# Substitutions in a minibinder against PurS

The target was phosphoribosylformylglycinamidine synthase subunit PurS.

Target sequence: MTRVRIEVDLKRGVTDPEGENVRKALGLLGFKGIRGVHSAKLFLVDVDAADPEEARSAAEEMCRRLLANPVIHDYTISVEEAPPSGTATKPRGRSARGRP

Starting binder sequence: MSAEEIGRALVRLMRDDLGLALRFIRVLEENGYGGVAEAVAQRANKFLSGEISELELYAYYFYMASWFYDEFERVLKEVQ

Predicted structure:
Amino acid sequence: MTRVRIEVDLKRGVTDPEGENVRKALGLLGFKGIRGVHSAKLFLVDVDAADPEEARSAAEEMCRRLLANPVIHDYTISVEEAPPSGTATKPRGRSARGRP
Amino acid sequence: MSAEEIGRALVRLMRDDLGLALRFIRVLEENGYGGVAEAVAQRANKFLSGEISELELYAYYFYMASWFYDEFERVLKEVQ
Repeated sequence: MTRVRIEVDLKRGVTDPEGENVRKALGLLGFKGIRGVHSAKLFLVDVDAADPEEARSAAEEMCRRLLANPVIHDYTISVEEAPPSGTATKPRGRSARGRP
Repeated sequence: MSAEEIGRALVRLMRDDLGLALRFIRVLEENGYGGVAEAVAQRANKFLSGEISELELYAYYFYMASWFYDEFERVLKEVQ
């Protein structure tokens, strides 16, 4: 099991309503000096692949066929290991909330 | 409308009603979504030429709706 990270961004000049809404909301909360907010999507895709190059090649095809359009998107592909367990807990070795 | 309904509606336009399809694209352009309009048109052209299947076109428009839901819904309601 190989995990691939696929980040898809909007190209410069493409209208980004979610980014604009976030920019406005940050302004309402008093954040100043924000010149822009740019939204993107991150897809973590778990694939059965023989090796990392096969996984990357599959992800390139996913981008070409669906996840990105070169008119409005840029994308970046990174190959990673399988995800860790989501049920792991990390109690401190002592019942130490050492400080509040 | 759900993103699935938006995807189906867009496929119907491109498949069955080129006049409304062109109007949908033009309204997106007029609303400041020219790049998105071009992306929508590009995939429609691939479908109409036989390069991609109707299922592929649907998958793409369904996915596009996750980026531009409000705009697609608004313009679909306007042109229909």

All structures and changes in binding came from computational prediction, not from measurement.

## Trial 1: Ser66Gln

Binder Ser66, in helix 4, made a backbone hydrogen bond to target Lys41. The Ser66Gln variant's predicted affinity stayed about level with that of the starting design, which remained the reference, the best design so far and the basis for the next trial. Glutamine only grazed Lys41, suggesting that the hydrogen bond contributed little.

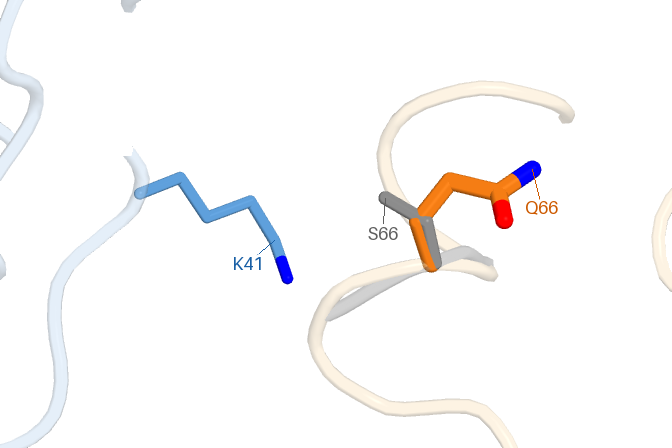
Ser66Gln beside target Lys41, with the old side chain gray, the new one orange and the target's residues blue. Only one of the repeated predictions is pictured each time, with dashes for its possible hydrogen bonds; the text counts only contacts that most of the models share.

## Trial 2: Val36Ala

Binder Val36, in helix 3, lightly contacted target Val14 and Ile72. Against the reference, Val36Ala was predicted to bind worse and was dropped. The variant could not be placed reliably on the target. Valine's extra bulk may have supported neighboring interface residues.

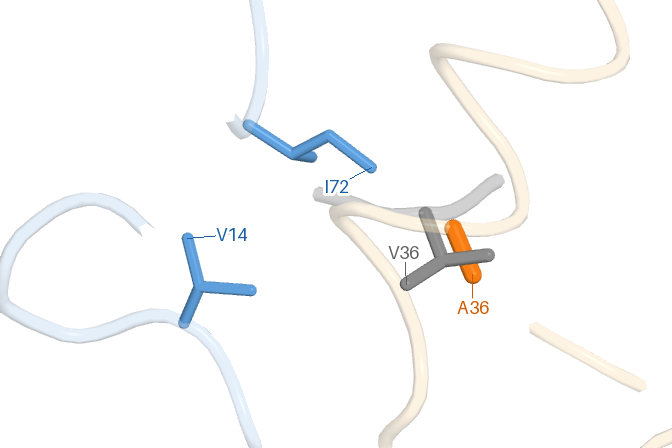
Val36Ala with target Val14 and Ile72.

## Trial 3: Arg43Glu

Binder Arg43, in helix 3, hydrogen-bonded to the backbone of target Arg64 and Arg65. Following Arg43Glu, predicted binding was enhanced, and the variant became the reference.

Glutamate only brushed target Asn69. Elsewhere, binder Phe68 gained contact with target Ile72, while binder Gln42 lost its hydrogen bond to Asn69. Replacing a positive charge with a negative one near two target arginines plausibly outweighed the lost bonds.

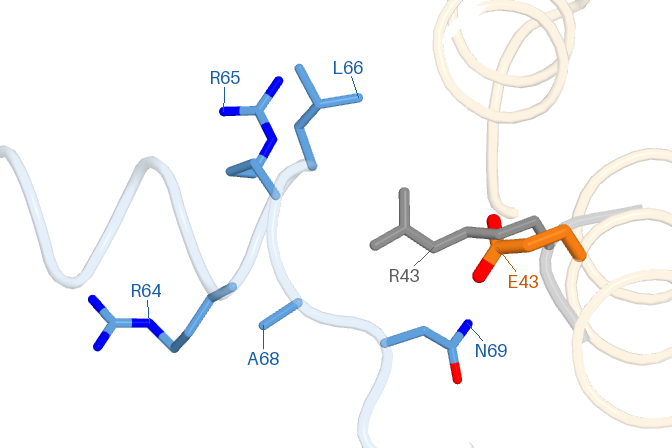
Arg43Glu with target Arg64, Arg65 and Asn69.

## Trial 4: Trp67Tyr

Binder Trp67, in helix 4, lay against target Val8, Leu10, Ala40, Lys41 and His73. With Trp67Tyr applied, binding was expected to go down sharply, so tryptophan stayed. No dependable bound arrangement emerged. A single ring probably could not cover the patch spanned by tryptophan's fused rings.

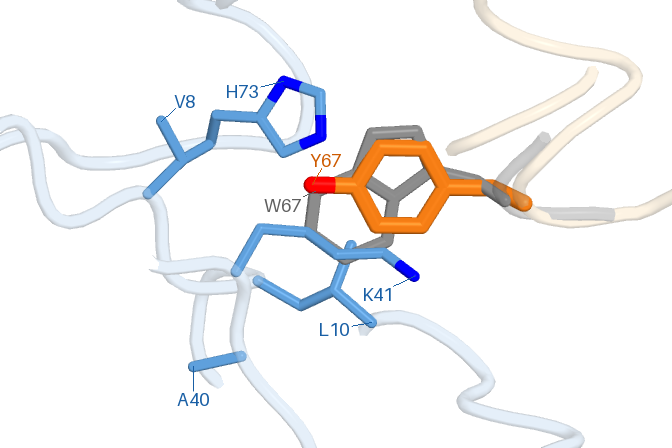
Trp67Tyr with target Val8, Leu10, Ala40, Lys41 and His73.

## Trial 5: Tyr63Trp

Binder Tyr63, in helix 4, nestled against target Phe43, Leu66 and Leu67 and hydrogen-bonded to the Leu67 backbone. The Tyr63Trp variant's predicted affinity sank far below that of the reference, which was retained. Its placement was uncertain. Tryptophan, differently shaped and lacking a hydroxyl, presumably could not reproduce tyrosine's combination of packing and hydrogen bonding.

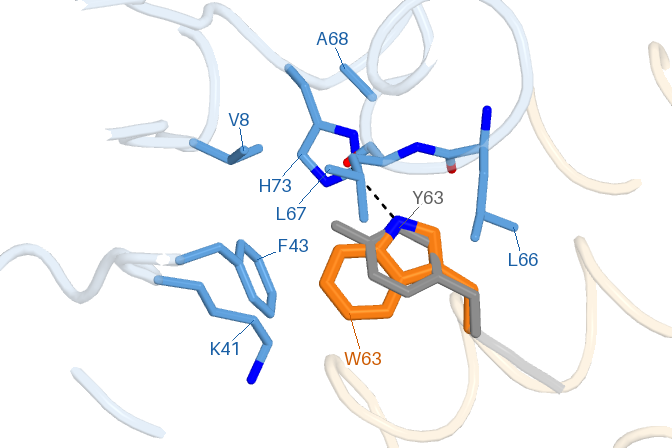
Tyr63Trp with target Phe43, Leu66 and Leu67.

## Trial 6: Tyr33Ser

Tyr33, in a binder loop, rested against target Thr15 and Pro17. Compared with the reference, Tyr33Ser was computed to be far worse and was discarded. The complex could not be modelled with confidence. Aromatic rings often stack well against proline, and serine was probably too small to replace that contact.

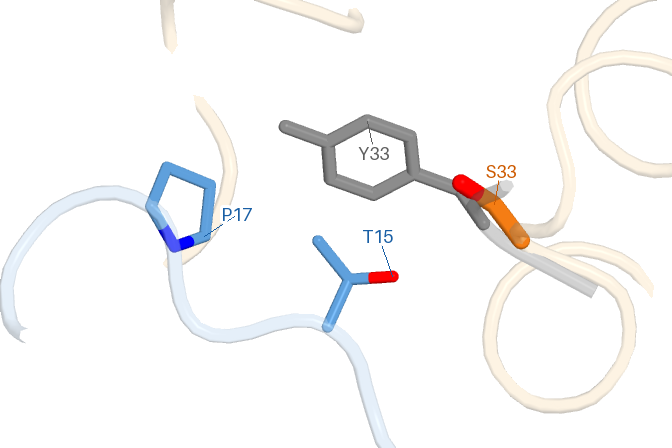
Tyr33Ser with target Thr15 and Pro17.

## Trial 7: Trp67Phe

Phenylalanine replaced binder Trp67, which contacted target Val8, Leu10, Ala40, Lys41 and His73. Following this substitution, predicted binding was greatly reduced, and the reference stood. No reliable binding geometry was found. Since tyrosine had fared similarly, the smaller ring seemed a likelier cause than the presence or absence of a hydroxyl.

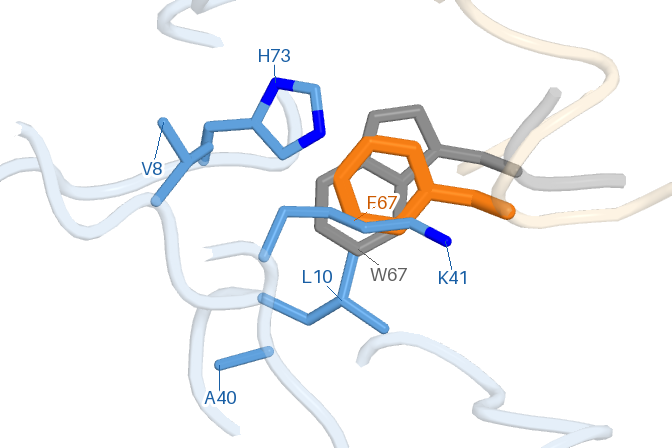
Trp67Phe with target Val8, Leu10, Ala40, Lys41 and His73.

## Trial 8: Ala39Glu

Binder Ala39, in helix 3, sat against target Ile72. With Ala39Glu in place, binding was expected to fall steeply, so alanine was kept. The new contacts could not be established, but a long, charged side chain probably fitted poorly where a methyl group had met a hydrophobic surface.

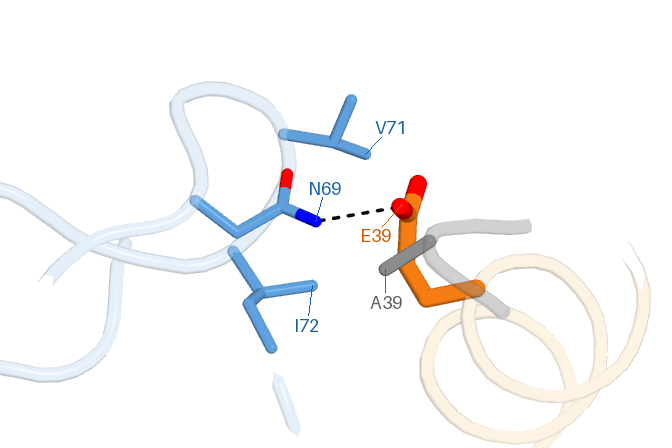
Ala39Glu with target Asn69, Val71 and Ile72.

## Trial 9: Phe68Tyr

Phe68, in a binder loop, contacted target Pro17 and Ile72. The Phe68Tyr variant's predicted affinity rose above that of the reference, and the substitution was carried forward alongside Arg43Glu.

Tyrosine kept the Pro17 contact, though not the one with Ile72, and hydrogen-bonded to the backbone of target Thr15. The added hydroxyl likely supplied a polar anchor while the ring continued to cover the proline.

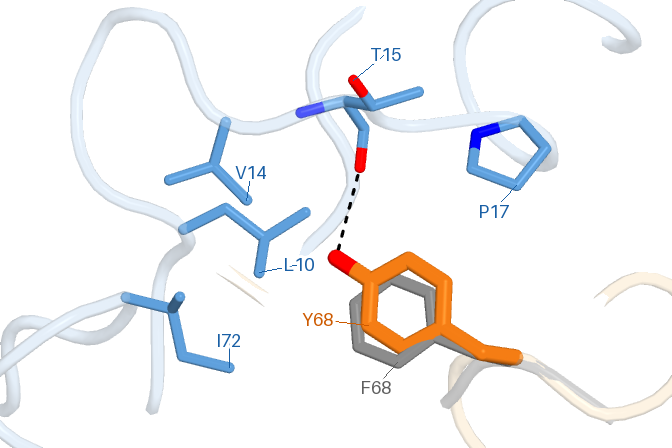
Phe68Tyr with target Thr15, Pro17 and Ile72.

## Trial 10: Gln42Asn

In the new reference, binder Gln42 of helix 3 again hydrogen-bonded to target Asn69. Against that design, Gln42Asn was predicted to be roughly equivalent and was not adopted. The shorter amide lost the bond and merely skimmed target Val71, suggesting that this bond was dispensable.

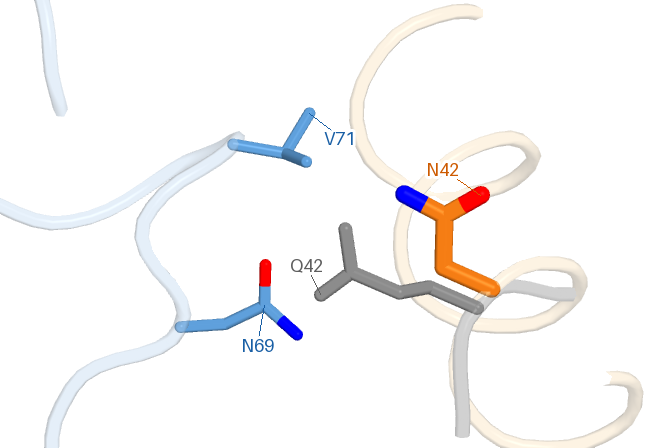
Gln42Asn with target Asn69 and Val71.

## Trial 11: Tyr63Leu

Leucine replaced binder Tyr63, which touched target Phe43, Leu66 and Leu67 and hydrogen-bonded to the Leu67 backbone. Afterward, modelled binding was much weaker, and tyrosine was retained. The binder's position was unresolved. Taken with Tyr63Trp, this implied that hydrophobicity alone could not replace tyrosine's shape and hydroxyl.

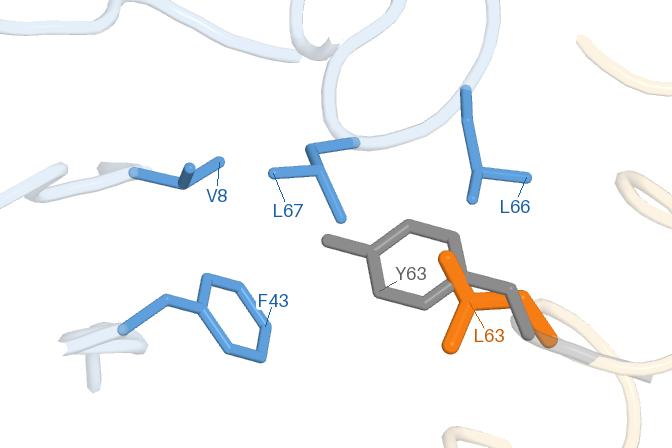
Tyr63Leu with target Val8, Phe43, Leu66 and Leu67.

## Trial 12: Ala39Lys

Lysine replaced binder Ala39, which abutted target Ile72. With this substitution applied, binding was expected to drop heavily, and the reference was unchanged. No trustworthy complex resulted. Both charges had now fared poorly here, pointing to crowding or the cost of burying a charge of either sign.

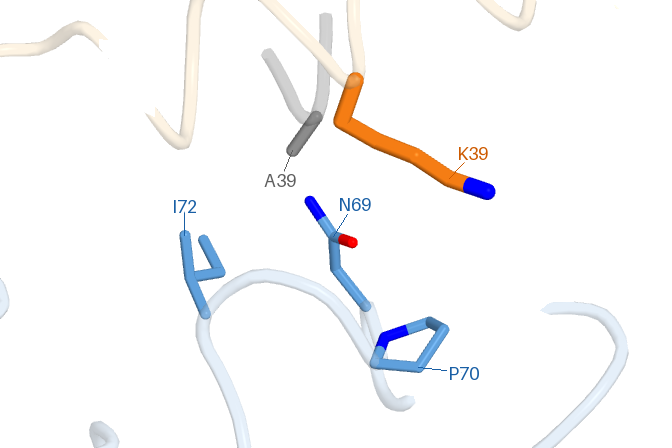
Ala39Lys with target Asn69, Pro70 and Ile72.

## Trial 13: Ala59Pro

Binder Ala59, in helix 4, made marginal contact with target Leu66. The Ala59Pro variant's predicted affinity fell far below that of the reference, and it was set aside. Proline kept the marginal contact, but the salt bridge between binder Glu56 and target Arg65 disappeared. Lacking a backbone amide hydrogen, proline probably distorted the helix and displaced Glu56, one turn away.

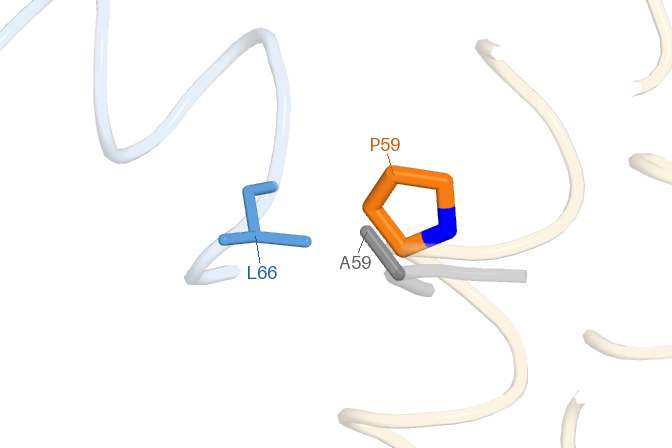
Ala59Pro with target Leu66.

## Trial 14: Tyr60Asn

Binder Tyr60, in helix 4, hydrogen-bonded to target Asn69. Relative to the reference, Tyr60Asn was predicted to bind better and was carried forward.

Asparagine bonded instead to the backbone of target Arg65. Binder Gln42 gained contact with target Val71, while binder Met64 lost contact with target Ile72. The compact amide may have suited the target backbone better, although the accompanying shifts could also have contributed.

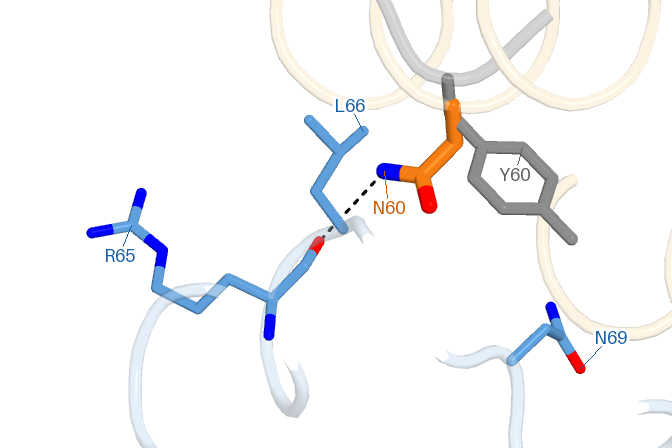
Tyr60Asn with target Arg65, Leu66 and Asn69.

## Trial 15: Gly35Lys

Binder Gly35, in helix 3, scarcely reached target Val71 and Ile72. Following Gly35Lys, computed binding was enhanced, and this variant became the reference. Lysine lay against target Val14, so the gain plausibly came from the hydrocarbon part of its side chain. Replacing flexible glycine may also have steadied the helix.

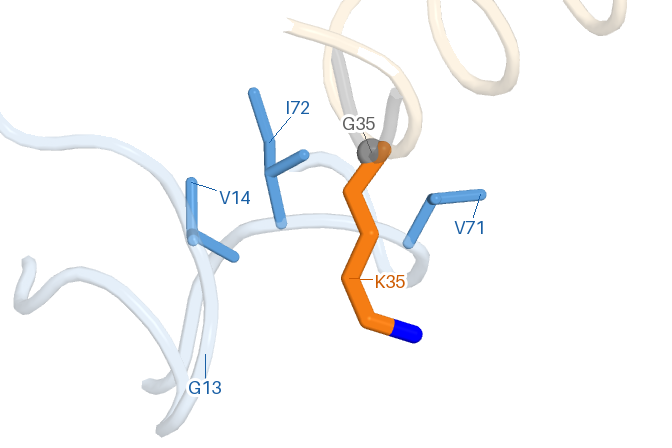
Gly35Lys with target Gly13, Val14, Val71 and Ile72.

## Trial 16: Trp67Phe

In the updated reference, binder Trp67 still spanned target Val8, Leu10, Ala40, Lys41 and His73. With Trp67Phe applied to this background, binding was expected to decline sharply, so tryptophan remained. Phenylalanine kept only the Lys41 contact, supporting the inference that this patch needed the larger ring system.

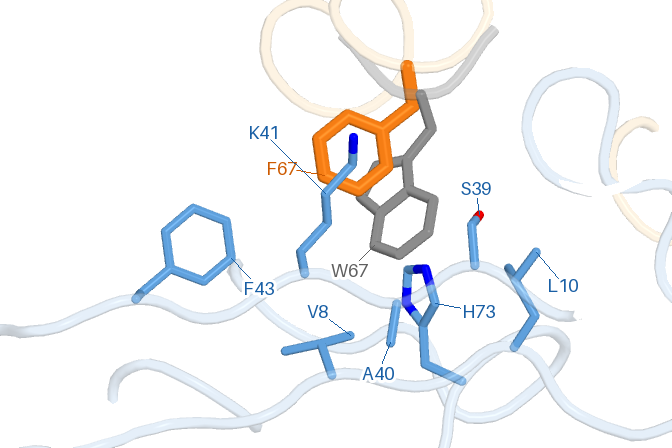
Trp67Phe with target Val8, Leu10, Ala40, Lys41 and His73.

## Trial 17: Tyr33Trp

Tryptophan replaced binder Tyr33, the loop residue covering target Thr15 and Pro17. The variant's predicted affinity sank below that of the reference, and it was not kept. Tryptophan preserved both contacts, but neighboring binder Gly32 lost its backbone hydrogen bond to Thr15. Accommodating the larger ring may have shifted the loop.

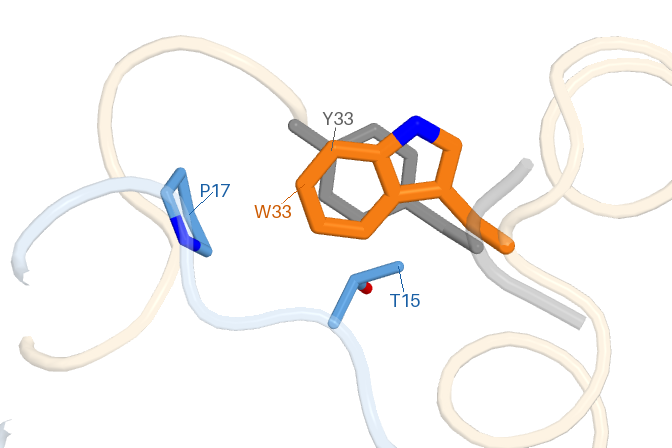
Tyr33Trp with target Thr15 and Pro17.

## The final design: Gly35Lys, Arg43Glu, Tyr60Asn and Phe68Tyr

The best design overall came from trial 15. It was predicted to bind far better than the starting design, and its interface was modelled with confidence.

Final binder sequence: MSAEEIGRALVRLMRDDLGLALRFIRVLEENGYGKVAEAVAQEANKFLSGEISELELYANYFYMASWYYDEFERVLKEVQ

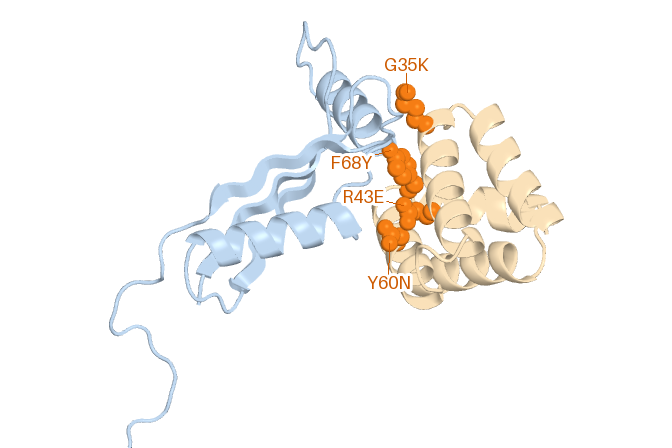
The final complex, with the target pale blue, the binder pale orange and the substituted side chains as orange spheres.

## What PurS wanted from a binder

The predictions favored specific aromatic side chains at the binder's main contacts: tryptophan at 67 across the target strands, tyrosine at 63 against target Phe43, Leu66 and Leu67, and tyrosines at 33 and 68 beside target Thr15 and Pro17. In binder helix 3, they favored a small alanine at 39 against target Ile72, valine over alanine at 36, and lysine over glycine at 35.

Around target Arg65, they favored acidic and compact polar binder residues: the Glu56 salt bridge, the Asn60 hydrogen bond, and glutamate over arginine at 43. Binder positions 42 and 66 tolerated the polar replacements tried.

The predictions argued against a smaller ring at binder position 67, departures from tyrosine at 33 or 63, long charged side chains at 39, and proline at 59 within helix 4.